# Nanobody swaps against a four helix bundle protein

Target, a four helix bundle protein: MERNSLNSLGVYRKSLALRDMSEAVAAYFAQNREILSLRKIDSFRDDISKSLLADADLITKEVEQAALSNCHSSRMRSLSYVNIMTRNILAYCNGLERDGVKEKEYLNLLRREIRIFRVSFKKWRKSLINKND

Starting nanobody, numbered sequentially along the chain: EVQLVESGGGLVKPGGSLRLSCAASGFTISSYNMAWFRQAPGKEREFVSAIFWSGSILYARSVKGRFTISRDNAKNSLYLQMNSLRAEDTAVYYCAASAPDSSGGFYSSPQYWGQGTLVTVSS

A model of the two together, with the target as the first chain:
């Protein structure tokens, strides 16, 4: 696939939507960082927020890599990373909820974006598994 | 060539309403992440609300239930309906925009900013 076509690829667009929502959720929970001067922890919420951002950004990059690559093994590796990172983000949502986050609606918005992305990714991944170069 | 021009600010009594507008040019508003930020005197600029290119909407906790973000794609304009205004809503309000494929984070570092419109909530 050509780079110029990437922005019309549905799974790529959904990975950008997931990244944008992940950034907003991470920024929302990171607002408690102003207590860092008194903290023994770079809190559990701050650690999850950093991991959420990193994994969401990585998802967009690995979708791009898989879409543009001419190498089957490189595509399969990128698809494996996307699957792992997507499951990690869901786990971060569950971890924040178990830590007592009261604003569950932000987590549910992120879960919705994860669900939308996973449906699109699963279909797209299937089309790539059977592709030989 | 990208421009964001805010309008609709003014003086209003507590409990009143205002509607802010942001006219966008140089890009199609429905293809961008759009947001409102505000900065009160002596404070850091803070997030108010966003409408993502995907259609998802987010509000800061302090304004949720009182403010409504919307866009009019035909007029290429972003709006913020502010109801039940309080003294603490007094600030310069900024329109912000980022392309979804930009390398910078939208929430932390929008690509484009307007010059702002002042909202004063005072008896």
């Amino acid at each position: 696939m050509e780079r110029n076509s990437l922005n019309s690829l549905g799974v790529y667009r959904k990975s950008l939507a997931l990244r944008d929502m992940s950034e907003a959720v991470a920024a929302y929970f990171a607002q408690n960082r102003e207590i860092l001067s008194l903290r023994k922890i770079d809190s559990f919420r701050d650690d999850i927020s950093k991991s959420l951002l990193a994994d969401a950004d990585l998802i967009t990059k690995e979708v791009e890599q898989a879409a543009l690559s001419n190498c089957h093994s490189s595509r399969m590796r990128s698809l494996s990373y996307v699957n792992i990172m997507t499951r990690n983000i869901l786990a971060y949502c569950n971890g924040l909820e178990r830590d007592g986050v009261k604003e569950k609606e932000y987590l549910n918005l992120l879960r919705r974006e994860i669900r939308i992305f996973r449906v699109s990714f699963k279909k797209w991944r299937k089309s790539l598994i059977n592709k030989n170069d | 060539e990208v421009q964001l021009v805010e309008s609709g600010g003014g003086l209003v009594k507590p409990g009143g309403s205002l509607r802010l507008s942001c006219a966008a040019s140089g890009f199609t508003i429905s293809s961008y992440n759009m947001a409102w930020f505000r900065q009160a005197p002596g404070k850091e600029r803070e997030f108010v609300s966003a409408i993502f290119w995907s259609g998802s909407i987010l509000y800061a906790r302090s304004v949720k239930g009182r403010f409504t973000i919307s866009r009019d794609n035909a007029k290429n304009s972003l709006y913020l309906q502010m109801n039940s205004l309080r003294a603490e809503d007094t600030a310069v309000y900024y329109c912000a925009a980022s392309a979804p494929d930009s390398s910078g984070g939208f929430y932390s570092s929008p690509q484009y900013w307007g010059q702002g419109t002042l909202v004063t909530v005072s008896s």

All structures and binding outcomes here are predictions, not experimental measurements.

## Methionine in place of Phe106, alanine in place of Ser108

How does the starting nanobody fare with these CDR3 swaps?

Result: The pair is predicted to be neutral, so the starting design remains the parent, the best so far. Met106 keeps the backbone hydrogen bond to target Glu23, suggesting that this bond needs no aromatic ring. Ala108 loses serine's backbone bond to that glutamate, perhaps offset by new packing of binder Lys64 against target Tyr106 and binder Tyr107 against target Leu36.

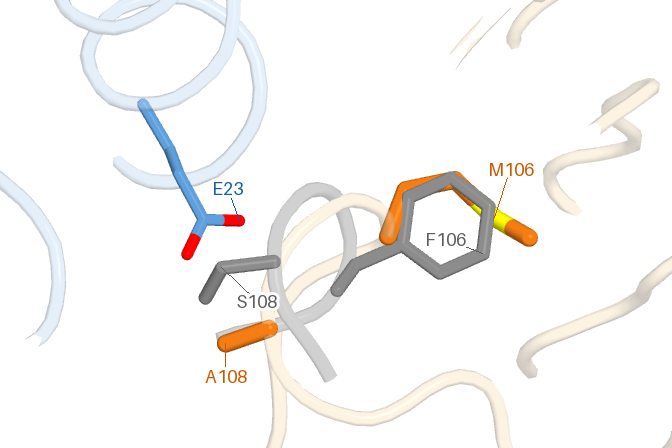
Methionine in place of Phe106 and alanine in place of Ser108 beside target Glu23, with old side chains gray, new ones orange and target residues blue. Dashes in these pictures mark polar contacts in a single prediction; the text follows the consensus of the predictions, so the two can differ.

## Serine in place of Asn33, phenylalanine in place of Ile57

What follows from shortening a CDR1 side chain and enlarging one in CDR2?

Result: Predicted binding is weaker than the parent's, and the mutant cannot be placed reliably. The parent's Asn33 hydrogen-bonds to target Asp20, while its Ile57 only grazes target Leu109. Serine may fall short of the aspartate, though phenylalanine could also be responsible.

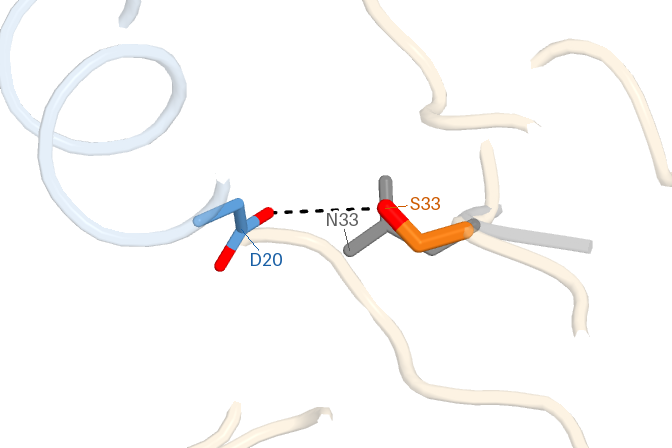
Serine in place of Asn33, beside target Asp20.

## Glycine in place of Ser102, phenylalanine in place of Tyr107

What happens when both CDR3 positions give up their hydroxyls?

Result: The mutant is level with the parent by the score. Phe107 retains the backbone bond to target Glu23 and packing against Glu23 and Ala24, though not Ala27, so the tyrosine hydroxyl seems dispensable. Gly102 only skims the target, and binder Pro100 loses its backbone bond to target Arg19.

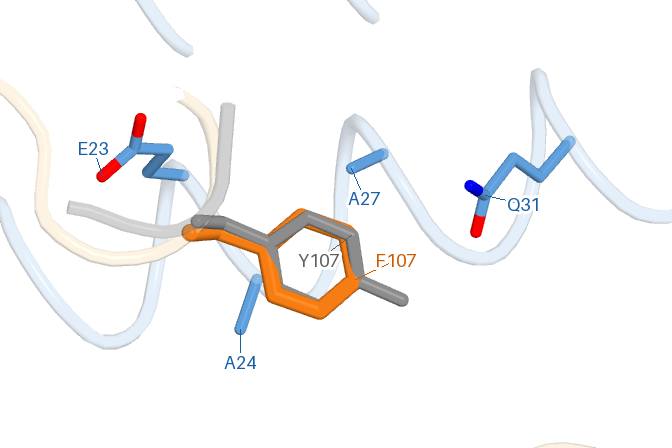
Phenylalanine in place of Tyr107, with target Glu23, Ala24 and Ala27.

## Isoleucine in place of Phe52 and of Pro100, glutamine in place of Ser102

How does this combination compare with the parent?

Result: Predicted binding is about the same. Ile52 rests against target Asp20 and Met21 as phenylalanine does, suggesting that another hydrophobic side chain can serve. Ile100 keeps a backbone bond to target Arg19 and Gln102 adds one, while binder Ser108 loses its bond to target Glu23.

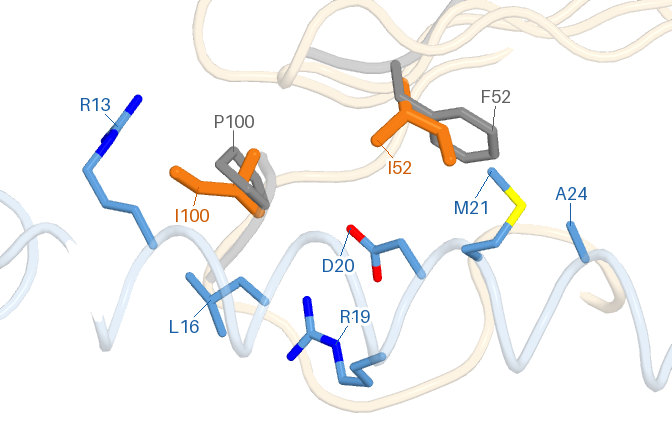
Isoleucine in place of Pro100 and of Phe52, with target Arg19, Asp20 and Met21.

## Glutamate in place of Tyr59, aspartate in place of Ser108

What do two added acids do?

Result: They are predicted to be strongly deleterious, and no dependable pose emerges. The parent has backbone hydrogen bonds from Tyr59 to target Tyr106 and from Ser108 to target Glu23. Aspartate could repel that glutamate, but neither swap is tested alone.

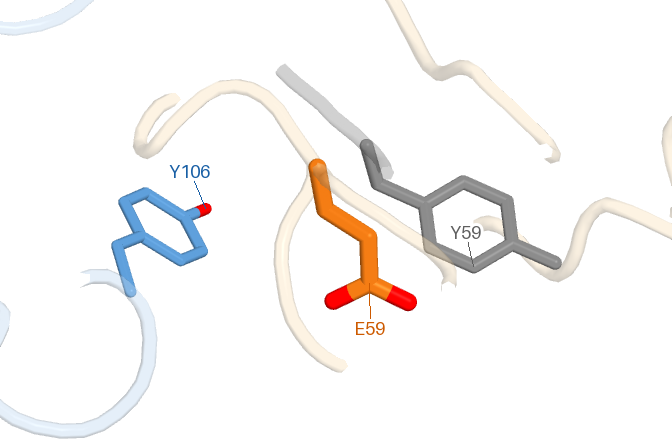
Glutamate in place of Tyr59, beside target Tyr106.

## Serine in place of Phe52, tryptophan in place of Ser102, tyrosine in place of Phe106

Does shifting bulk from CDR2 to CDR3 matter?

Result: This mutant is predicted to bind far worse than the parent, and its position is uncertain. Serine probably cannot reproduce the ring's packing against target Asp20 and Met21. The larger CDR3 residues, at positions near target Arg19 and Glu23, may contribute too.

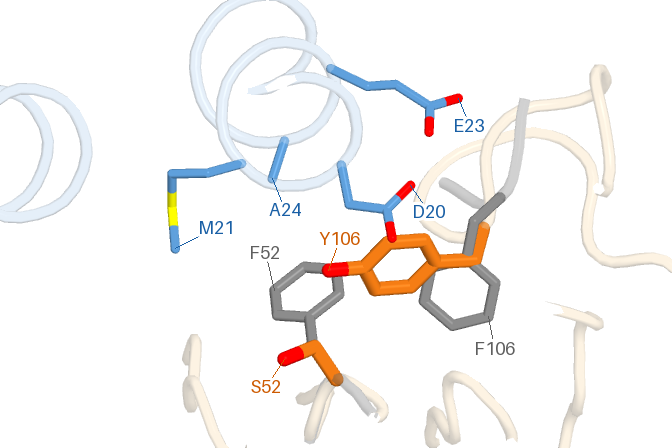
Serine in place of Phe52 and tyrosine in place of Phe106, overlaid on the parent's pose with target Asp20, Met21 and Glu23.

## Aspartate in place of Phe52, proline in place of Phe106, phenylalanine in place of Tyr107

What comes of changing three aromatic positions?

Result: The mutant is inferior to the parent by the score, with no trustworthy pose. Asp52 would put negative charge beside target Asp20, and proline, lacking a backbone NH, could disrupt the bond to target Glu23. Phe107, tolerated earlier, is a less likely cause.

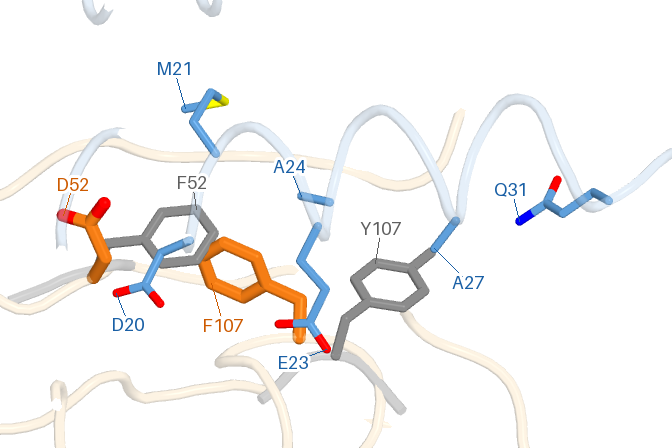
Phenylalanine in place of Tyr107 and aspartate in place of Phe52, overlaid on the parent's pose with target Asp20, Met21, Glu23 and Ala24.

## Valine in place of Ser56, serine in place of Phe106

How does moving a hydroxyl between loops play out?

Result: Predicted binding is much weaker, and the new contacts are unresolved. Valine cannot make the parent's side-chain hydrogen bond from Ser56 to target Glu113. Ser106 could in principle keep the backbone bond to target Glu23, but might support the loop less well.

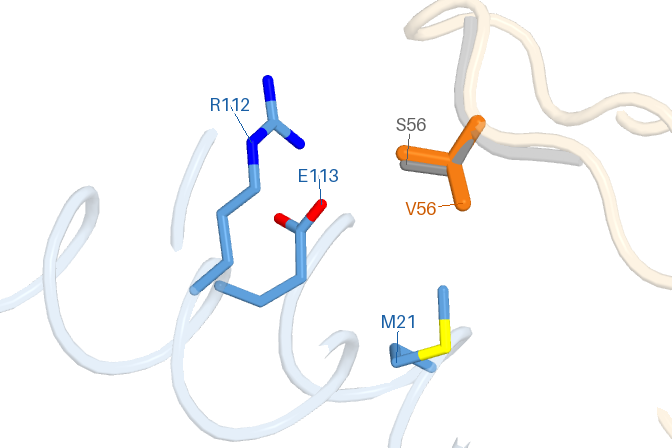
Valine in place of Ser56, overlaid on the parent's pose with target Met21, Arg112 and Glu113.

## Asparagine in place of Ser56, histidine in place of Asp101, arginine in place of Tyr107

Where does this more positive mutant stand?

Result: The swaps are predicted to be harmful, leaving no convincing pose. Although arginine might attract target Glu23, it probably suits target Ala24 and Ala27 less than the parent's ring does. Asn56 could also disturb the bond to target Glu113, whereas binder Asp101 has little contact to lose.

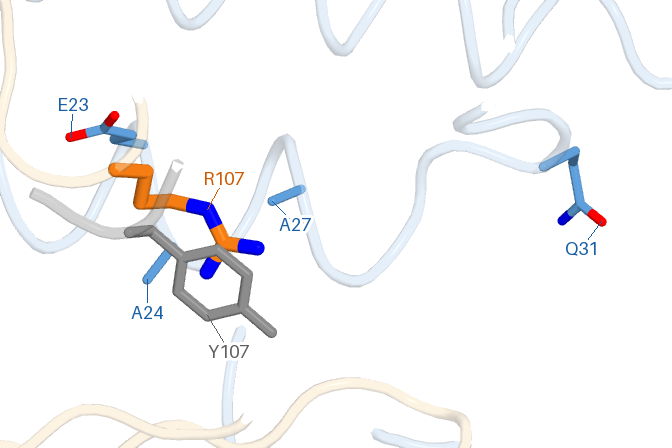
Arginine in place of Tyr107, with target Glu23, Ala24 and Ala27.

## Asparagine in place of Phe52, lysine in place of Tyr107

What if two rings become polar side chains?

Result: By the score, the mutant is far inferior to the parent, and its placement is unclear. Both original rings cover nonpolar surface, Phe52 at target Met21 and Tyr107 at target Ala24 and Ala27. Burying an amide and a charge there is probably costly.

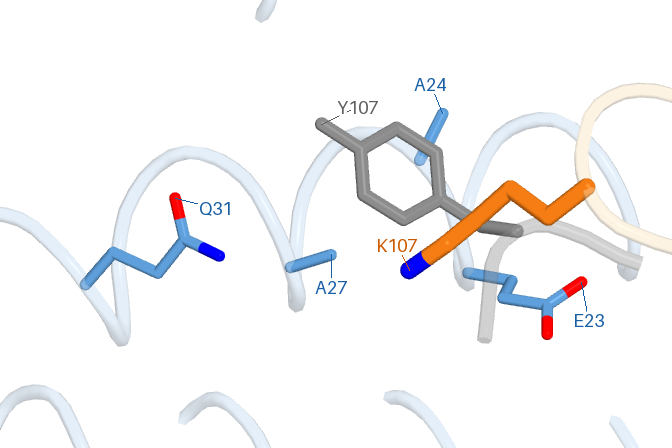
Lysine in place of Tyr107, with target Glu23, Ala24 and Ala27.

## Lysine in place of Ser56, histidine in place of Tyr107

What effect do an amine and an imidazole have?

Result: The pair is predicted to be very harmful, with no reliable arrangement on the target. Lysine may be too long for the spot where serine bonds to target Glu113, despite its complementary charge. Histidine, smaller and more polar than tyrosine, may cover the target's alanines poorly.

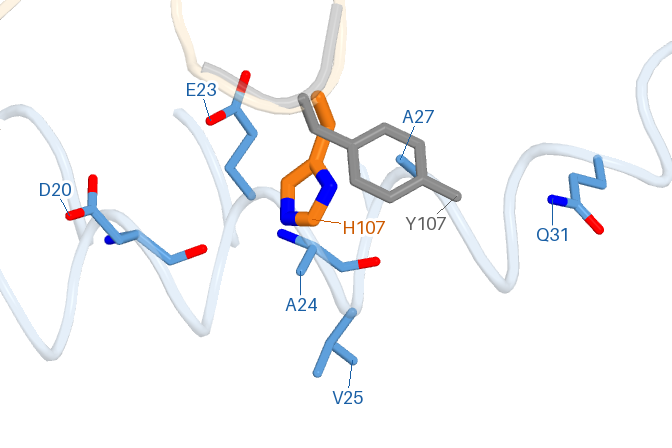
Histidine in place of Tyr107, overlaid on the parent's pose with target Glu23, Ala24 and Ala27.

## Tyrosine in place of Phe52 and of Phe106, arginine in place of Ser56

How do two ring hydroxyls and an arginine fare?

Result: Predicted binding is far weaker than the parent's, and the pose is unsettled. Arginine may crowd the serine's site by target Glu113, and the Tyr52 hydroxyl may fit badly near target Met21. Tyr106 cannot be ruled out either.

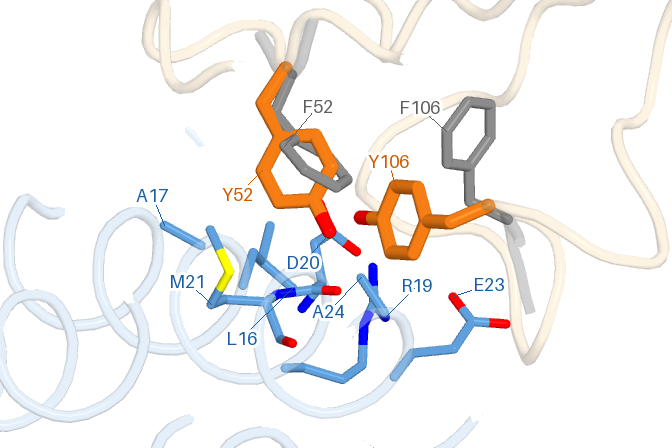
Tyrosine in place of Phe106 and of Phe52, overlaid on the parent's pose with target Asp20, Met21 and Glu23.

## Glycine in place of Ser56, tryptophan in place of Asp101, leucine in place of Tyr107

Where does this less polar mutant stand?

Result: It is predicted to bind far better and becomes the parent, carrying all three swaps forward. Whereas Asp101 only brushes target Asn7 and Arg19, Trp101 lies against target Arg13, possibly in a cation–π interaction. Gly56 gives up the hydrogen bond to target Glu113. Leu107 keeps the contacts with target Glu23 and Ala24, but not Ala27.

Elsewhere, binder Phe52 gains packing against target Ala24 and binder Lys64 against target Tyr106, while binder Trp53 loses its packing against target Arg13 and Ala17. Glycine may let CDR2 settle differently, but no single swap can be credited.

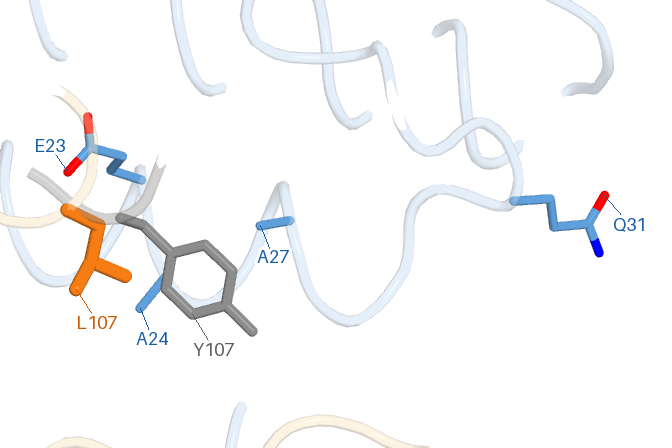
Leucine in place of Tyr107, with target Glu23, Ala24 and Ala27.

## Lysine in place of Gly105, tyrosine in place of Leu107

How does the new parent respond to these CDR3 swaps?

Result: The pair is predicted to be beneficial, and this mutant becomes the parent. Where glycine makes only glancing contact, Lys105 lies along target Arg19 and Glu23, and its charge may suit the acidic surroundings. The restored Tyr107 again reaches target Ala27, and binder Trp53 regains target Ala17. Broader packing plausibly explains the gain, though each swap's share is unknown.

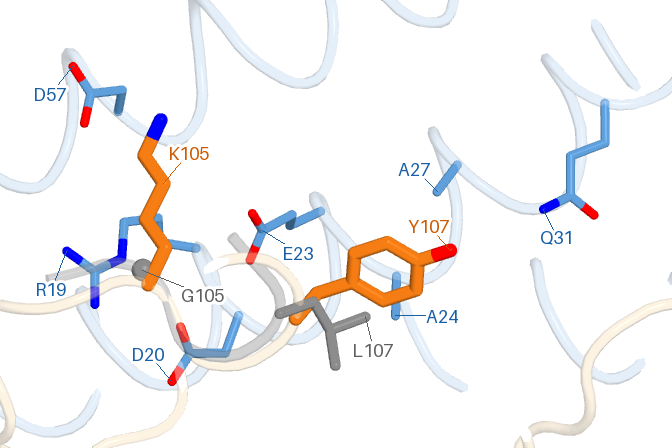
Tyrosine in place of Leu107 and lysine in place of Gly105, with target Arg19, Glu23, Ala24 and Ala27.

## Histidine in place of Asn33, tryptophan in place of Phe52, threonine in place of Ser108

What does one larger side chain in each CDR do?

Result: Predicted binding is weaker than the parent's. His33 still hydrogen-bonds to target Asp20, and Trp52 still covers target Asp20, Met21 and Ala24, so their contacts do not explain the decline. Thr108, however, loses serine's hydrogen bonds to target Glu23, and binder Leu58 no longer packs against target Val25. Those losses may contribute, although earlier mutants lose the backbone bond at position 108 without a net penalty.

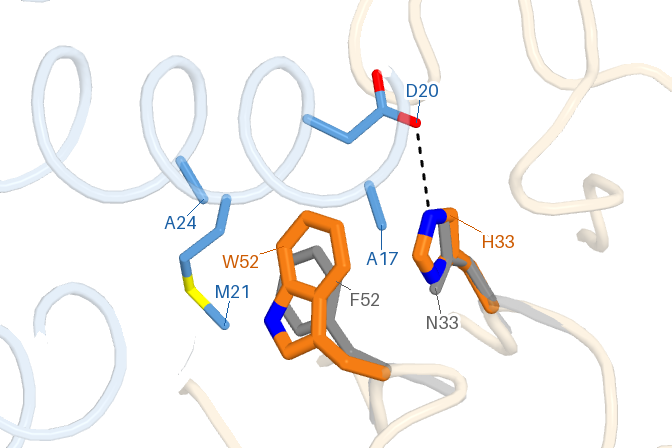
Tryptophan in place of Phe52 and histidine in place of Asn33, with target Asp20, Met21 and Ala24.

## Glutamine in place of Pro100, asparagine in place of Tyr107

What comes of two amides in CDR3?

Result: The mutant is predicted to bind much worse than the parent and has no well-defined pose. Asparagine probably cannot match tyrosine's packing across target Glu23, Ala24 and Ala27. Pro100 contacts the target only lightly, but replacing it could loosen the loop.

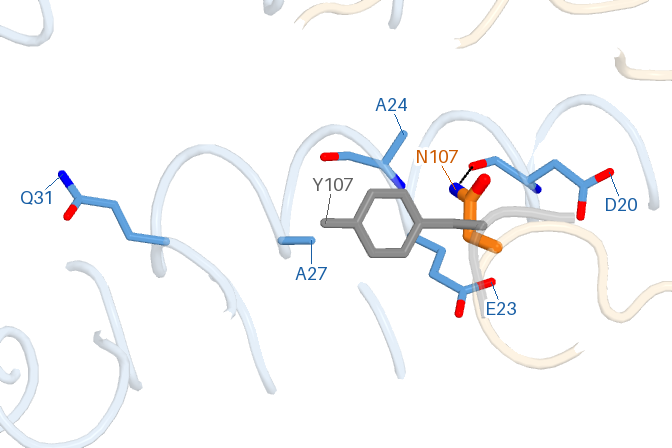
Asparagine in place of Tyr107, with target Glu23, Ala24 and Ala27.

## Glycine in place of Ser56, tryptophan in place of Asp101, lysine in place of Gly105

The best design differs from the start by these swaps. Its predicted binding is far stronger, and its interface is modelled with moderate confidence.

Final nanobody: EVQLVESGGGLVKPGGSLRLSCAASGFTISSYNMAWFRQAPGKEREFVSAIFWSGGILYARSVKGRFTISRDNAKNSLYLQMNSLRAEDTAVYYCAASAPWSSGKFYSSPQYWGQGTLVTVSS

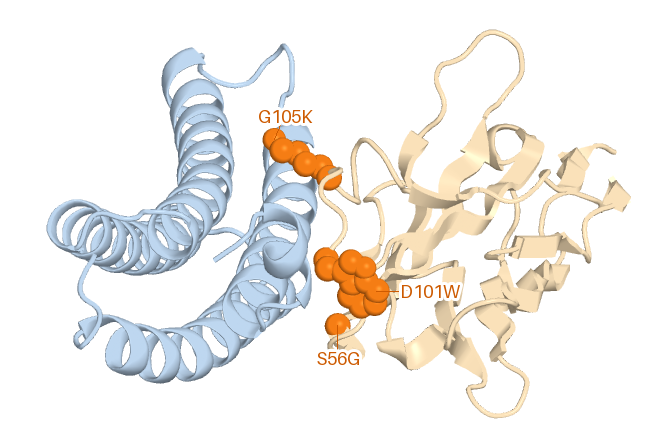
The whole final complex, with the target pale blue, the binder pale orange and side chains that differ from the start as orange spheres.

## What this target wants from a binder

The predictions favor hydrophobic cover over target Met21, Ala24, Val25 and Ala27, supplied by binder Phe52, Leu58 and Tyr107. Isoleucine appears tolerable at 52, as do phenylalanine and leucine at 107. They also favor a very small residue at 56, tryptophan at 101 against target Arg13, and lysine at 105 beside target Arg19 and Glu23.

Polar contacts complete the site. Binder Asn33 bonds to target Asp20, binder Ser54 to target Glu113, and binder Ser108 to target Glu23, while the CDR3 backbone engages target Arg19, Asp20 and Glu23. The binder's framework residues Arg61 and Lys64 form salt bridges with target Glu103 and Glu105, respectively.

Because every mutant combines swaps, single-position preferences remain inferences. With that caveat, the predictions favor keeping Asn33 and avoiding polar replacements at 52, charged or strongly polar residues at 107, anything larger than serine at 56, and paired acids at 59 and 108.